Shaping an antibody against aq_532

The surface this antibody covers on aq_532, an uncharacterized protein from Aquifex aeolicus, is mostly helical. It is rich in glutamate and arginine, with a few aromatic and hydrophobic side chains among the charges. All structures and outcomes here come from computation, not from binding measurements.

Target: SDYLLRAESLFSQLKDANAKEETPYLYGKVKGYYEAIKLYAVEYKEDRIKTLFTLMSKNTKKAVRGAYTEREPLTELITFEPRVYFEEYCDGIMDECFYEKHYEKEKFIELVDYFSLKRRVEFLRNHEGKYCAPFDFGMAEALFNAVSLELMQEKPDEKVLIALREKLEPILVMAEEKLRYAMKKELPCYRNRLSEHIGYWKP

Starting antibody Fv: VH: QVTLKESGPTLVKPTQTLTLTCTFSGFSLSTRGMGVAWIRQPPGKALEWLAHIYWDDDKYYYPALTNRLTITKDTSKNQVVLTMTNMDPVDTATYYCAHTEWSDYFPFDYWGQGTLVTVSS VL: EIVLTQSPDFQSVTPKEKVTITCRASQSISSYIHWYQQKPDQYPKLLIKYASQSFSGVPSRFSGSGSGTDFTLTINSLEAEDAATYYCHQYYSWPYTFGQGTKVEIK

Predicted structure:
């Protein structure tokens, strides 16, 4: 589709700016959105593609600018917050009521193990994933955002959710392994983070 | 549903080796991210972390006790074993095992009831 | 190793009043701190993860805040069942250490 060609052009701009080396987190994030767009193009879901392209373009601009300024901010994390409701069962004889907790779109939440994915991505985000595993974390974050956006749809597509989860899992695992290694070895990306406040420390 | 329980001797003589077993249910050490830790608490004193082990057999020990501690697991039995050599009266404490998970901020979220180990002649 | 110093060591508080417990680290630990509650003769229970994230089932009256070296656990309105010793625990650097504890009693 037209968006797929435009997405390829955006990714080419990142390569020209040497973003993989200069802004690896944002490079990974743009690549994650690009991979999600390709999945949606196979399924002919143009409305989802438009949303993801907007996010990809926004992050591409930040990556290109970041390569010149040596700054790489964290960007959007999109989480699906399902409505919780309770199903009430009352025993008229005993005059007692019992409650069973339910989530909207529970089937789809379970299909991708969403709460586990959310917890794992948030852990990386809060524990120096950007510094210790920038590419893998950025890519995982973008693919996770695509999962969240799909769960926000009125009728989530199970086929797409499965495909997104399958692409997300190995990248998420790699990011987690890199972070565990960095923490165990007390690498500069993890141990020396606060020294960055004094202006120019590099690992 | 996550439960852990410590077992082993309650009285140990100085210089002896303590062996404690943590038996758990509600999770498996075959599952990525899962771990079990040992923490002790001398009577009336603060908590002290001792060791932990993860699903991939990665092990961590309190540095001052590295020469005295060994942690192992038996995934098929849902057990983790801590051994501590050359026990001394200062090691008298309640010993806890606890569940932890790599990607959940490393908390000790579920604990066993603890077992008091007294070291005396 | 990183030393966590809690303050106060002890406080006796009237029910429904606010309890504030502080934890100071000997060096910056970012937000890598947990809070535990240990009631008399019981095992510890997790309250707060990552400085401010409540663990499942923890009453909303418990909250955590802080970053760097200074952290706070707050109980907005003390209940009788909150009488306990509270511990902070850092996981920024090996070895992972606990604070000395703060005992809270009902006045």
């Amino acid at each position: 589709s037209d968006y797929l060609l435009r997405a390829e052009s955006l990714f080419s701009q990142l390569k020209d700016a040497n973003a993989k080396e200069e802004t690896p987190y944002l490079y990974g994030k743009v690549k994650g959105y690009y991979e999600a767009i390709k999945l949606y193009a196979v399924e002919y879901k143009e409305d989802r593609i438009k949303t993801l392209f907007t996010l990809m373009s926004k992050n591409t601009k930040k990556a290109v600018r970041g390569a010149y300024t040596e700054r790489e901010p964290l960007t959007e994390l999109i989480t699906f917050e399902p409505r919780v409701y309770f199903e009430e069962y009352c025993d008229g004889i005993m005059d007692e009521c019992f409650y069973e907790k339910h989530y909207e779109k529970e089937k789809f939440i379970e299909l991708v193990d969403y709460f586990s994915l959310k917890r794992r991505v948030e852990f990386l985000r809060n524990h120096e994933g950007k510094y210790c595993a920038p590419f893998d974390f950025g890519m995982a974050e973008a693919l996770f955002n695509a999962v969240s956006l799909e769960l926000m749809q009125e009728k989530p597509d199970e086929k797409v959710l499965i495909a997104l989860r399958e692409k997300l899992e190995p990248i998420l695992v790699m990011a987690e392994e890199k972070l565990r290694y960095a923490m165990k070895k007390e690498l500069p990306c993890y141990r020396n983070r606060l020294s960055e406040h004094i202006g120019y420390w590099k690992p | 549903q996550v439960t852990l329980k410590e077992s082993g001797p309650t009285l140990v003589k100085p210089t002896q080796t303590l062996t404690l077993t943590c038996t758990f249910s509600g999770f498996s050490l075959s599952t990525r991210g899962m771990g079990v830790a040992w923490i002790r608490q001398p009577p009336g004193k603060a908590l002290e972390w001792l060791a932990h082990i993860y699903w991939d057999d990665d092990k961590y020990y309190y540095p001052a006790l590295t020469n005295r501690l060994t942690i192992t697991k038996d995934t098929s039995k849902n057990q983790v074993v801590l051994t501590m050599t050359n026990m001394d009266p200062v090691d008298t404490a309640t010993y806890y095992c606890a569940h932890t998970e790599w990607s959940d901020y490393f908390p000790f979220d579920y604990w066993g009831q603890g077992t008091l180990v007294t070291v005396s002649s | 190793e990183i030393v966590l110093t809690q303050s106060p060591d002890f406080q006796s508080v009237t029910p429904k009043e606010k309890v504030t417990i502080t934890c100071r680290a000997s060096q910056s630990i970012s937000s890598y701190i947990h809070w535990y509650q240990q009631k008399p003769d019981q095992y510890p229970k997790l309250l707060i993860k990552y400085a401010s994230q409540s663990f499942s089932g923890v009453p909303s009256r418990f909250s955590g805040s802080g970053s760097g070296t200074d952290f706070t656990l707050t109980i907005n309105s003390l209940e009788a069942e909150d009488a306990a010793t509270y511990y902070c625990h850092q996981y920024y650097s090996w070895p992972y250490t606990f604070g000395q504890g703060t005992k809270v009693e009902i006045k």

Numbering runs sequentially along each chain, following no antibody scheme. Each variant is built on the running best, initially the starting antibody.

We begin with heavy-chain T100I in CDR-H3. The starting antibody cannot be placed reliably on the target, so the threonine's partners are unknown. The swap is predicted to leave binding equally poor. Placement remains uncertain, and the start is kept.

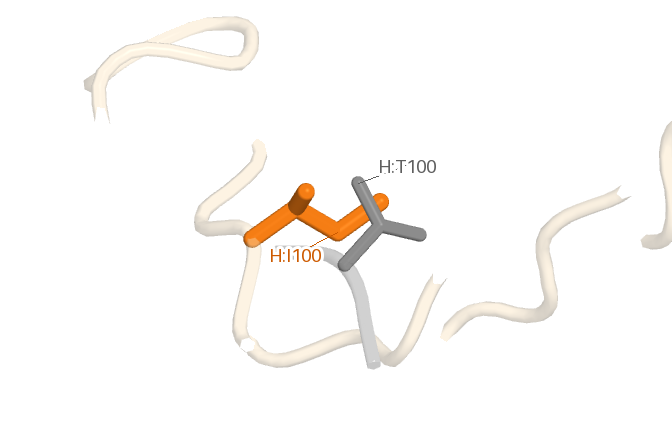
Heavy-chain T100I has no target residue near enough to draw; close-ups show old side chains gray, new ones orange and target residues blue. In every panel, a dashed line is a polar contact in that particular model; the discussion ignores those that don't recur across predictions.

Next comes heavy-chain S103N with light-chain S31R+H89Q+Y96R, again at positions without known partners. Predicted association is strongly favored over the start, making this the running best. Heavy-chain N103 lies against target R120 and F123 and hydrogen-bonds to target E176, while the three new light-chain residues make no lasting contact. Asparagine's longer polar reach may help, but the four swaps share the credit.

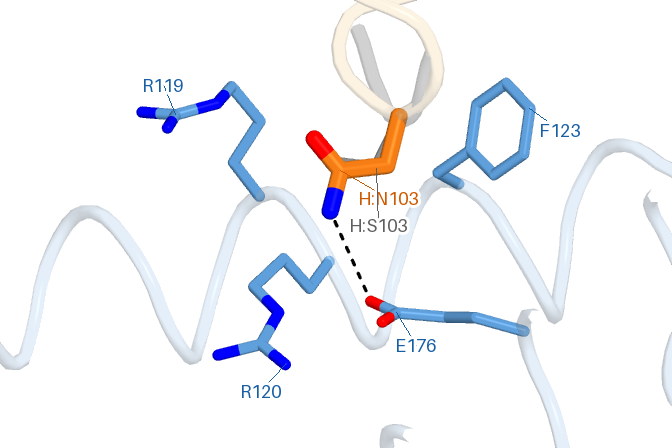
Heavy-chain S103N is shown with target R119, R120, F123 and E176.

Heavy-chain G33A+W102F changes a CDR-H1 glycine with no steady partner and a CDR-H3 tryptophan resting on target F123, E176, L179 and R180. The modeled complex is greatly destabilized, and the variant is dropped. No reliable placement survives, so contacts cannot tell us why.

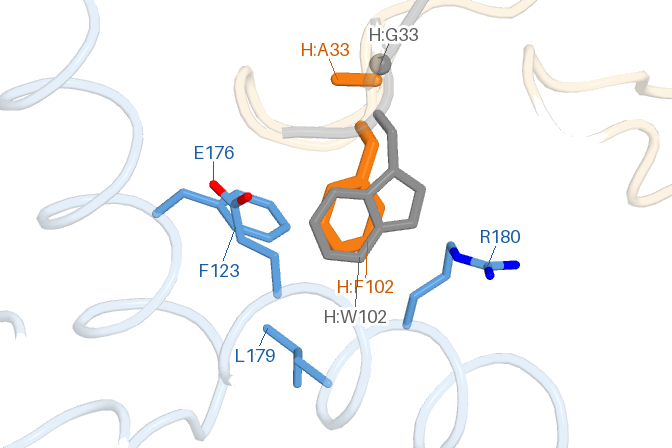
Heavy-chain G33A+W102F is shown with target F123, E176, L179 and R180.

Now the same heavy-chain W102F is paired with light-chain R96W, at a noncontacting CDR-L3 position. This variant is predicted to bind more tightly and becomes the running best. Phenylalanine keeps the tryptophan's partners except target L179. Heavy-chain N103 settles against target E176, and light-chain W94 gains contacts with target E186 and the M183 backbone. Light-chain W96 stays off the target but may reposition its loop.

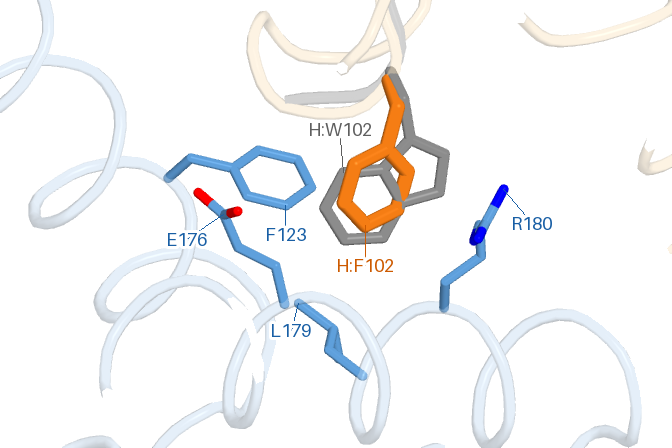
Heavy-chain W102F appears beside target F123, E176, L179 and R180.

Consider heavy-chain F102K+N103T with light-chain Y92L+S93K+W94E. The old heavy-chain pair covers target R120, F123, E176 and R180, and the light-chain trio engages target M183, E186, Y190 and R191. With these swaps, the running best is expected to remain by far the better binder. The variant's position becomes uncertain, plausibly because both CDR3 loops lose aromatic contact surfaces.

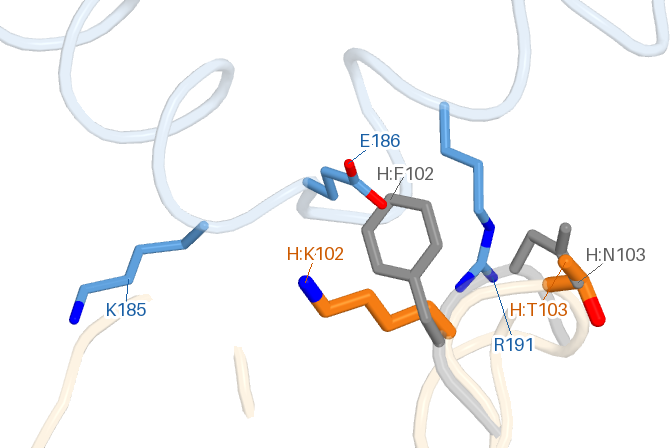
Heavy-chain F102K+N103T is shown with target K185, E186 and R191, the old binder overlaid on the new pose.

Heavy-chain H99R+F102W comes with light-chain S30R+R31S+W96Y. Of the old residues, only the phenylalanine steadily touches the target, at F123, E176 and R180. Predicted association is slightly favored, and all five swaps carry forward. Tryptophan regains target L179, though heavy-chain N103 loses some packing. Light-chain R30 in CDR-L1 forms a salt bridge with target E128 and a hydrogen bond to the target Y190 backbone. Repulsion from nearby target R193 may limit the gain.

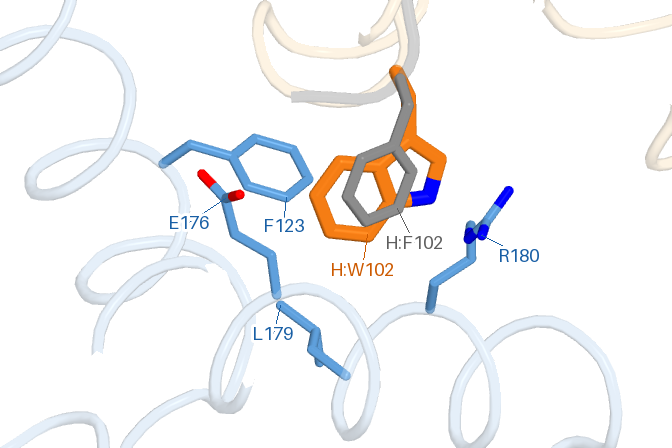
Heavy-chain F102W is shown with target F123, E176, L179 and R180.

Heavy-chain G33D+R99H+W102F alters two noncontacting positions and that tryptophan, with its patch around target F123. The modeled complex is destabilized, so the running best stands. The smaller ring gives up target L179, and the aspartate sits near target E176. Repulsion between the acids is a likely cause, although it is not tested alone.

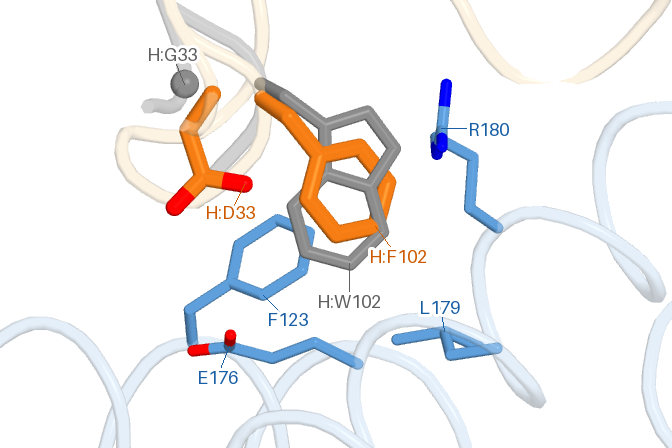
Heavy-chain G33D+W102F appears with target F123, E176, L179 and R180.

Heavy-chain H52L+W102F with light-chain Y96W replaces the same tryptophan and two other residues lacking steady contacts. Predicted binding is slightly tighter, giving a new running best. Heavy-chain D104 gains a salt bridge to target R119 and heavy-chain N103 again meets target R120, while the target L179 contact and some hydrogen bonds disappear. Heavy-chain L52 in CDR-H2 and light-chain W96 remain off the target, so any contribution is presumably indirect.

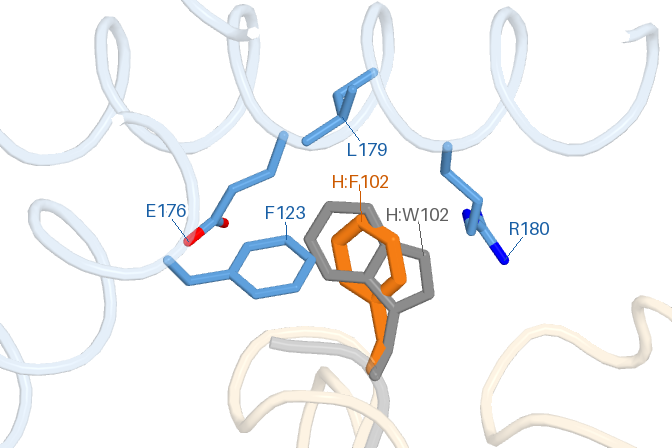
Heavy-chain W102F is drawn against target F123, E176, L179 and R180.

Heavy-chain G33A alone adds a methyl group where glycine has no steady partner. It is expected only to match the running best and is not kept. Alanine finds no partner either, and gains and losses elsewhere seem to cancel.

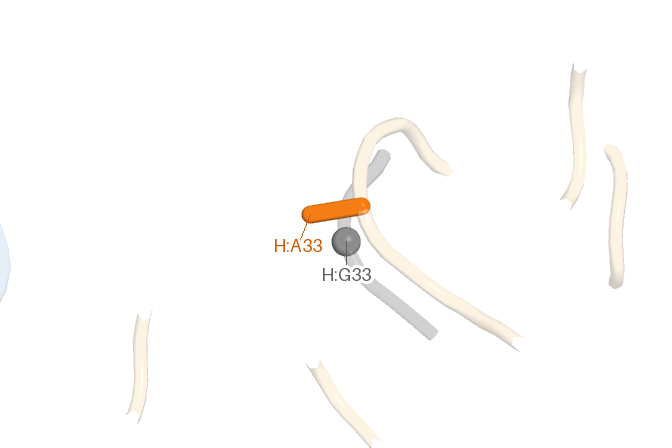
Heavy-chain G33A is shown with no target residue in drawing range.

Heavy-chain G33A+R99H changes two residues that both lie off the target. Predicted association is on par with the running best, which stays. Neither new residue makes contact, and the tie suggests that the arginine is dispensable here.

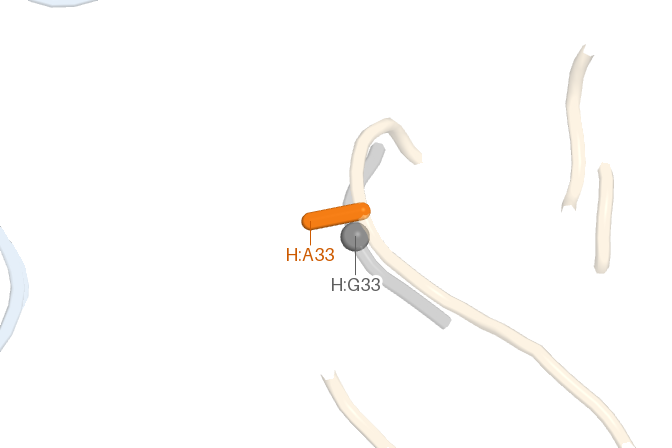
Heavy-chain G33A appears without any nearby target residue.

Take heavy-chain N103F with light-chain Y32K. The asparagine hydrogen-bonds to target E176; the CDR-L1 tyrosine leans on target H127 and Y190 and hydrogen-bonds to target E128. The variant is predicted to bind far less tightly and is discarded. Phenylalanine still packs locally but cannot supply the hydrogen bond, and neighboring heavy-chain D104 loses its salt bridge. Lysine pairs with target E128 and H127 but leaves target Y190. Either swap could be responsible, and a new salt bridge evidently guarantees nothing.

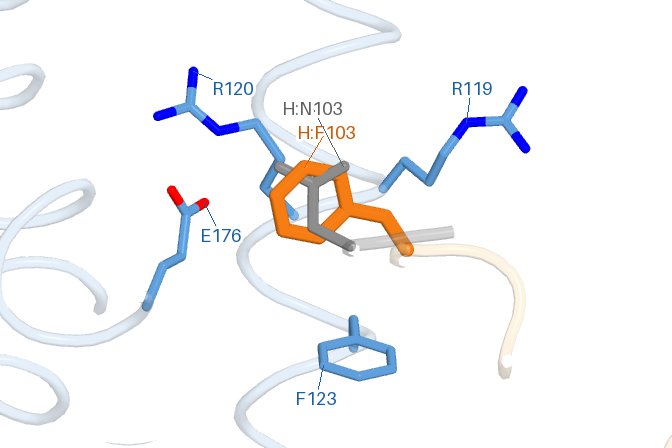
Heavy-chain N103F is shown with target R119, R120, F123 and E176.

Heavy-chain G33A, at the noncontacting glycine, now joins light-chain W94Y, where tryptophan only grazes target M183, K184 and E186. The modeled complex is slightly stabilized, and both swaps are kept. Tyrosine rests on target K184, and hydrogen bonds link the heavy-chain K59 backbone to that lysine and light-chain Y32 to the target N126 backbone. Since the alanine alone is neutral, a better fit of the smaller ring is the likelier cause.

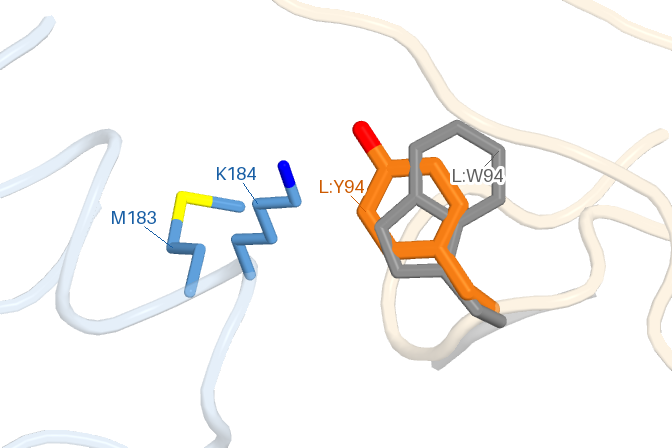
Light-chain W94Y is shown with target M183 and K184.

Heavy-chain A33S+T66K+R99H changes three noncontacting residues, including a framework threonine. The running best is expected to remain slightly the better binder and is retained. The new residues also miss the target, but heavy-chain F102 slips off target F123, perhaps through a small loop shift.

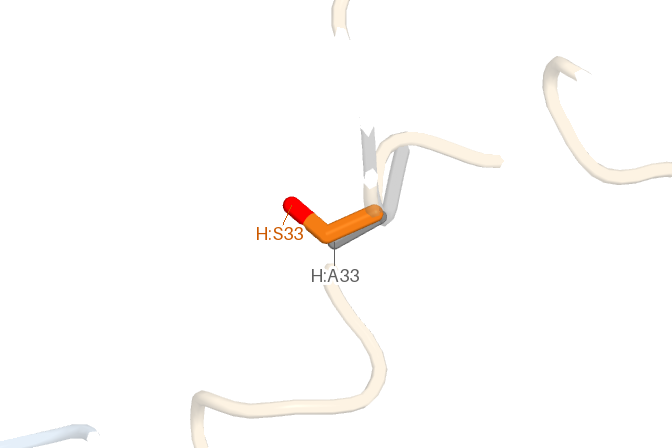
Heavy-chain A33S has no target residue close enough to show.

Light-chain Y32H replaces the tyrosine that lies on target H127 and Y190 and hydrogen-bonds to target E128 and the N126 backbone. Predicted association is disfavored, so tyrosine stays. Histidine preserves the packing but neither hydrogen bond, suggesting that a ring alone is insufficient here.

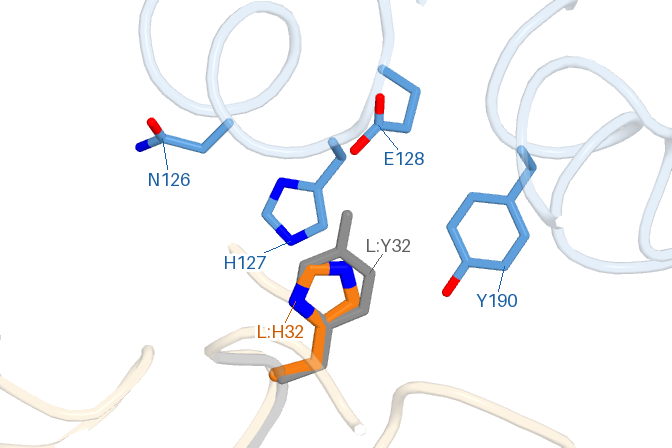
Light-chain Y32H is shown with target N126, H127, E128 and Y190.

Light-chain Y32V+Y92F changes that same tyrosine and another in CDR-L3, which contacts target Y190 and R191. Predicted binding is less tight, and the variant is set aside. Valine merely brushes target H127 and Y190, probably because it is too short. Phenylalanine keeps its packing, but the backbone hydrogen bond from that position to target Y190 is lost. Both swaps may contribute.

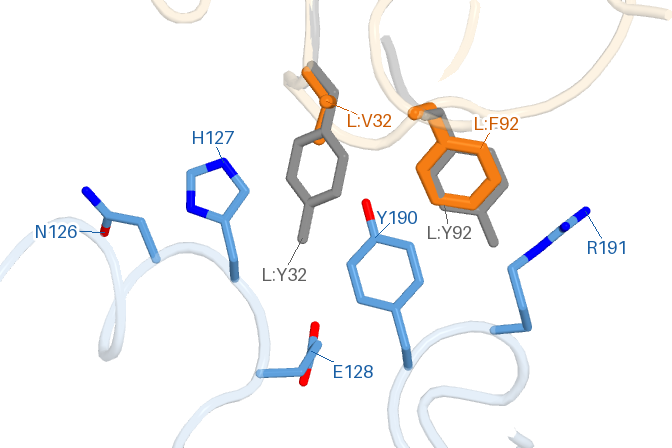
Light-chain Y32V+Y92F appears with target N126, H127, E128, Y190 and R191.

The overall best carries heavy-chain G33A+H52L+H99R+W102F+S103N and light-chain S30R+H89Q+W94Y+Y96W. Its interface is modeled confidently, and its predicted binding is far better than the start's.

Final antibody Fv: VH: QVTLKESGPTLVKPTQTLTLTCTFSGFSLSTRAMGVAWIRQPPGKALEWLALIYWDDDKYYYPALTNRLTITKDTSKNQVVLTMTNMDPVDTATYYCARTEFNDYFPFDYWGQGTLVTVSS VL: EIVLTQSPDFQSVTPKEKVTITCRASQSIRSYIHWYQQKPDQYPKLLIKYASQSFSGVPSRFSGSGSGTDFTLTINSLEAEDAATYYCQQYYSYPWTFGQGTKVEIK

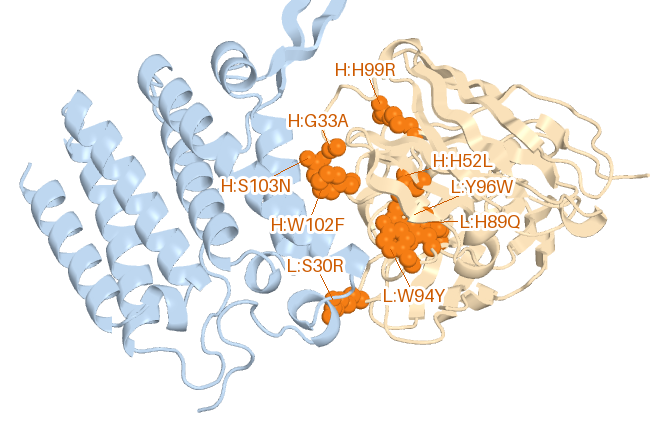
The whole complex shows the target in pale blue and the binder in pale orange, with side chains that differ from the start as orange spheres.

The predictions favor a CDR-H3 that gathers aromatic rings, heavy-chain F102, Y105 and F106, around target F123. Beside them belong a small hydrogen-bond donor, heavy-chain N103, for target E176, and an acid, heavy-chain D104, for target R119. Tryptophan also serves at heavy-chain 102; variants introducing phenylalanine there improve only when light-chain W96 accompanies it. Complementary charges surround this core: heavy-chain R32 meets target E176 and E177, while heavy-chain D56 and D58 meet target R180, though these three are never varied.

On the light chain, the predictions favor arginine at 30 for target E128 and tyrosines at 92 and 94 for target Y190 and K184, respectively. The clearest case is light-chain Y32, which supplies both packing and hydrogen bonds. The predictions argue against replacing that tyrosine and, less certainly because those swaps come in groups, against an acid at heavy-chain 33, a bulky nonpolar ring at heavy-chain 103, or charges in place of the CDR3 aromatics.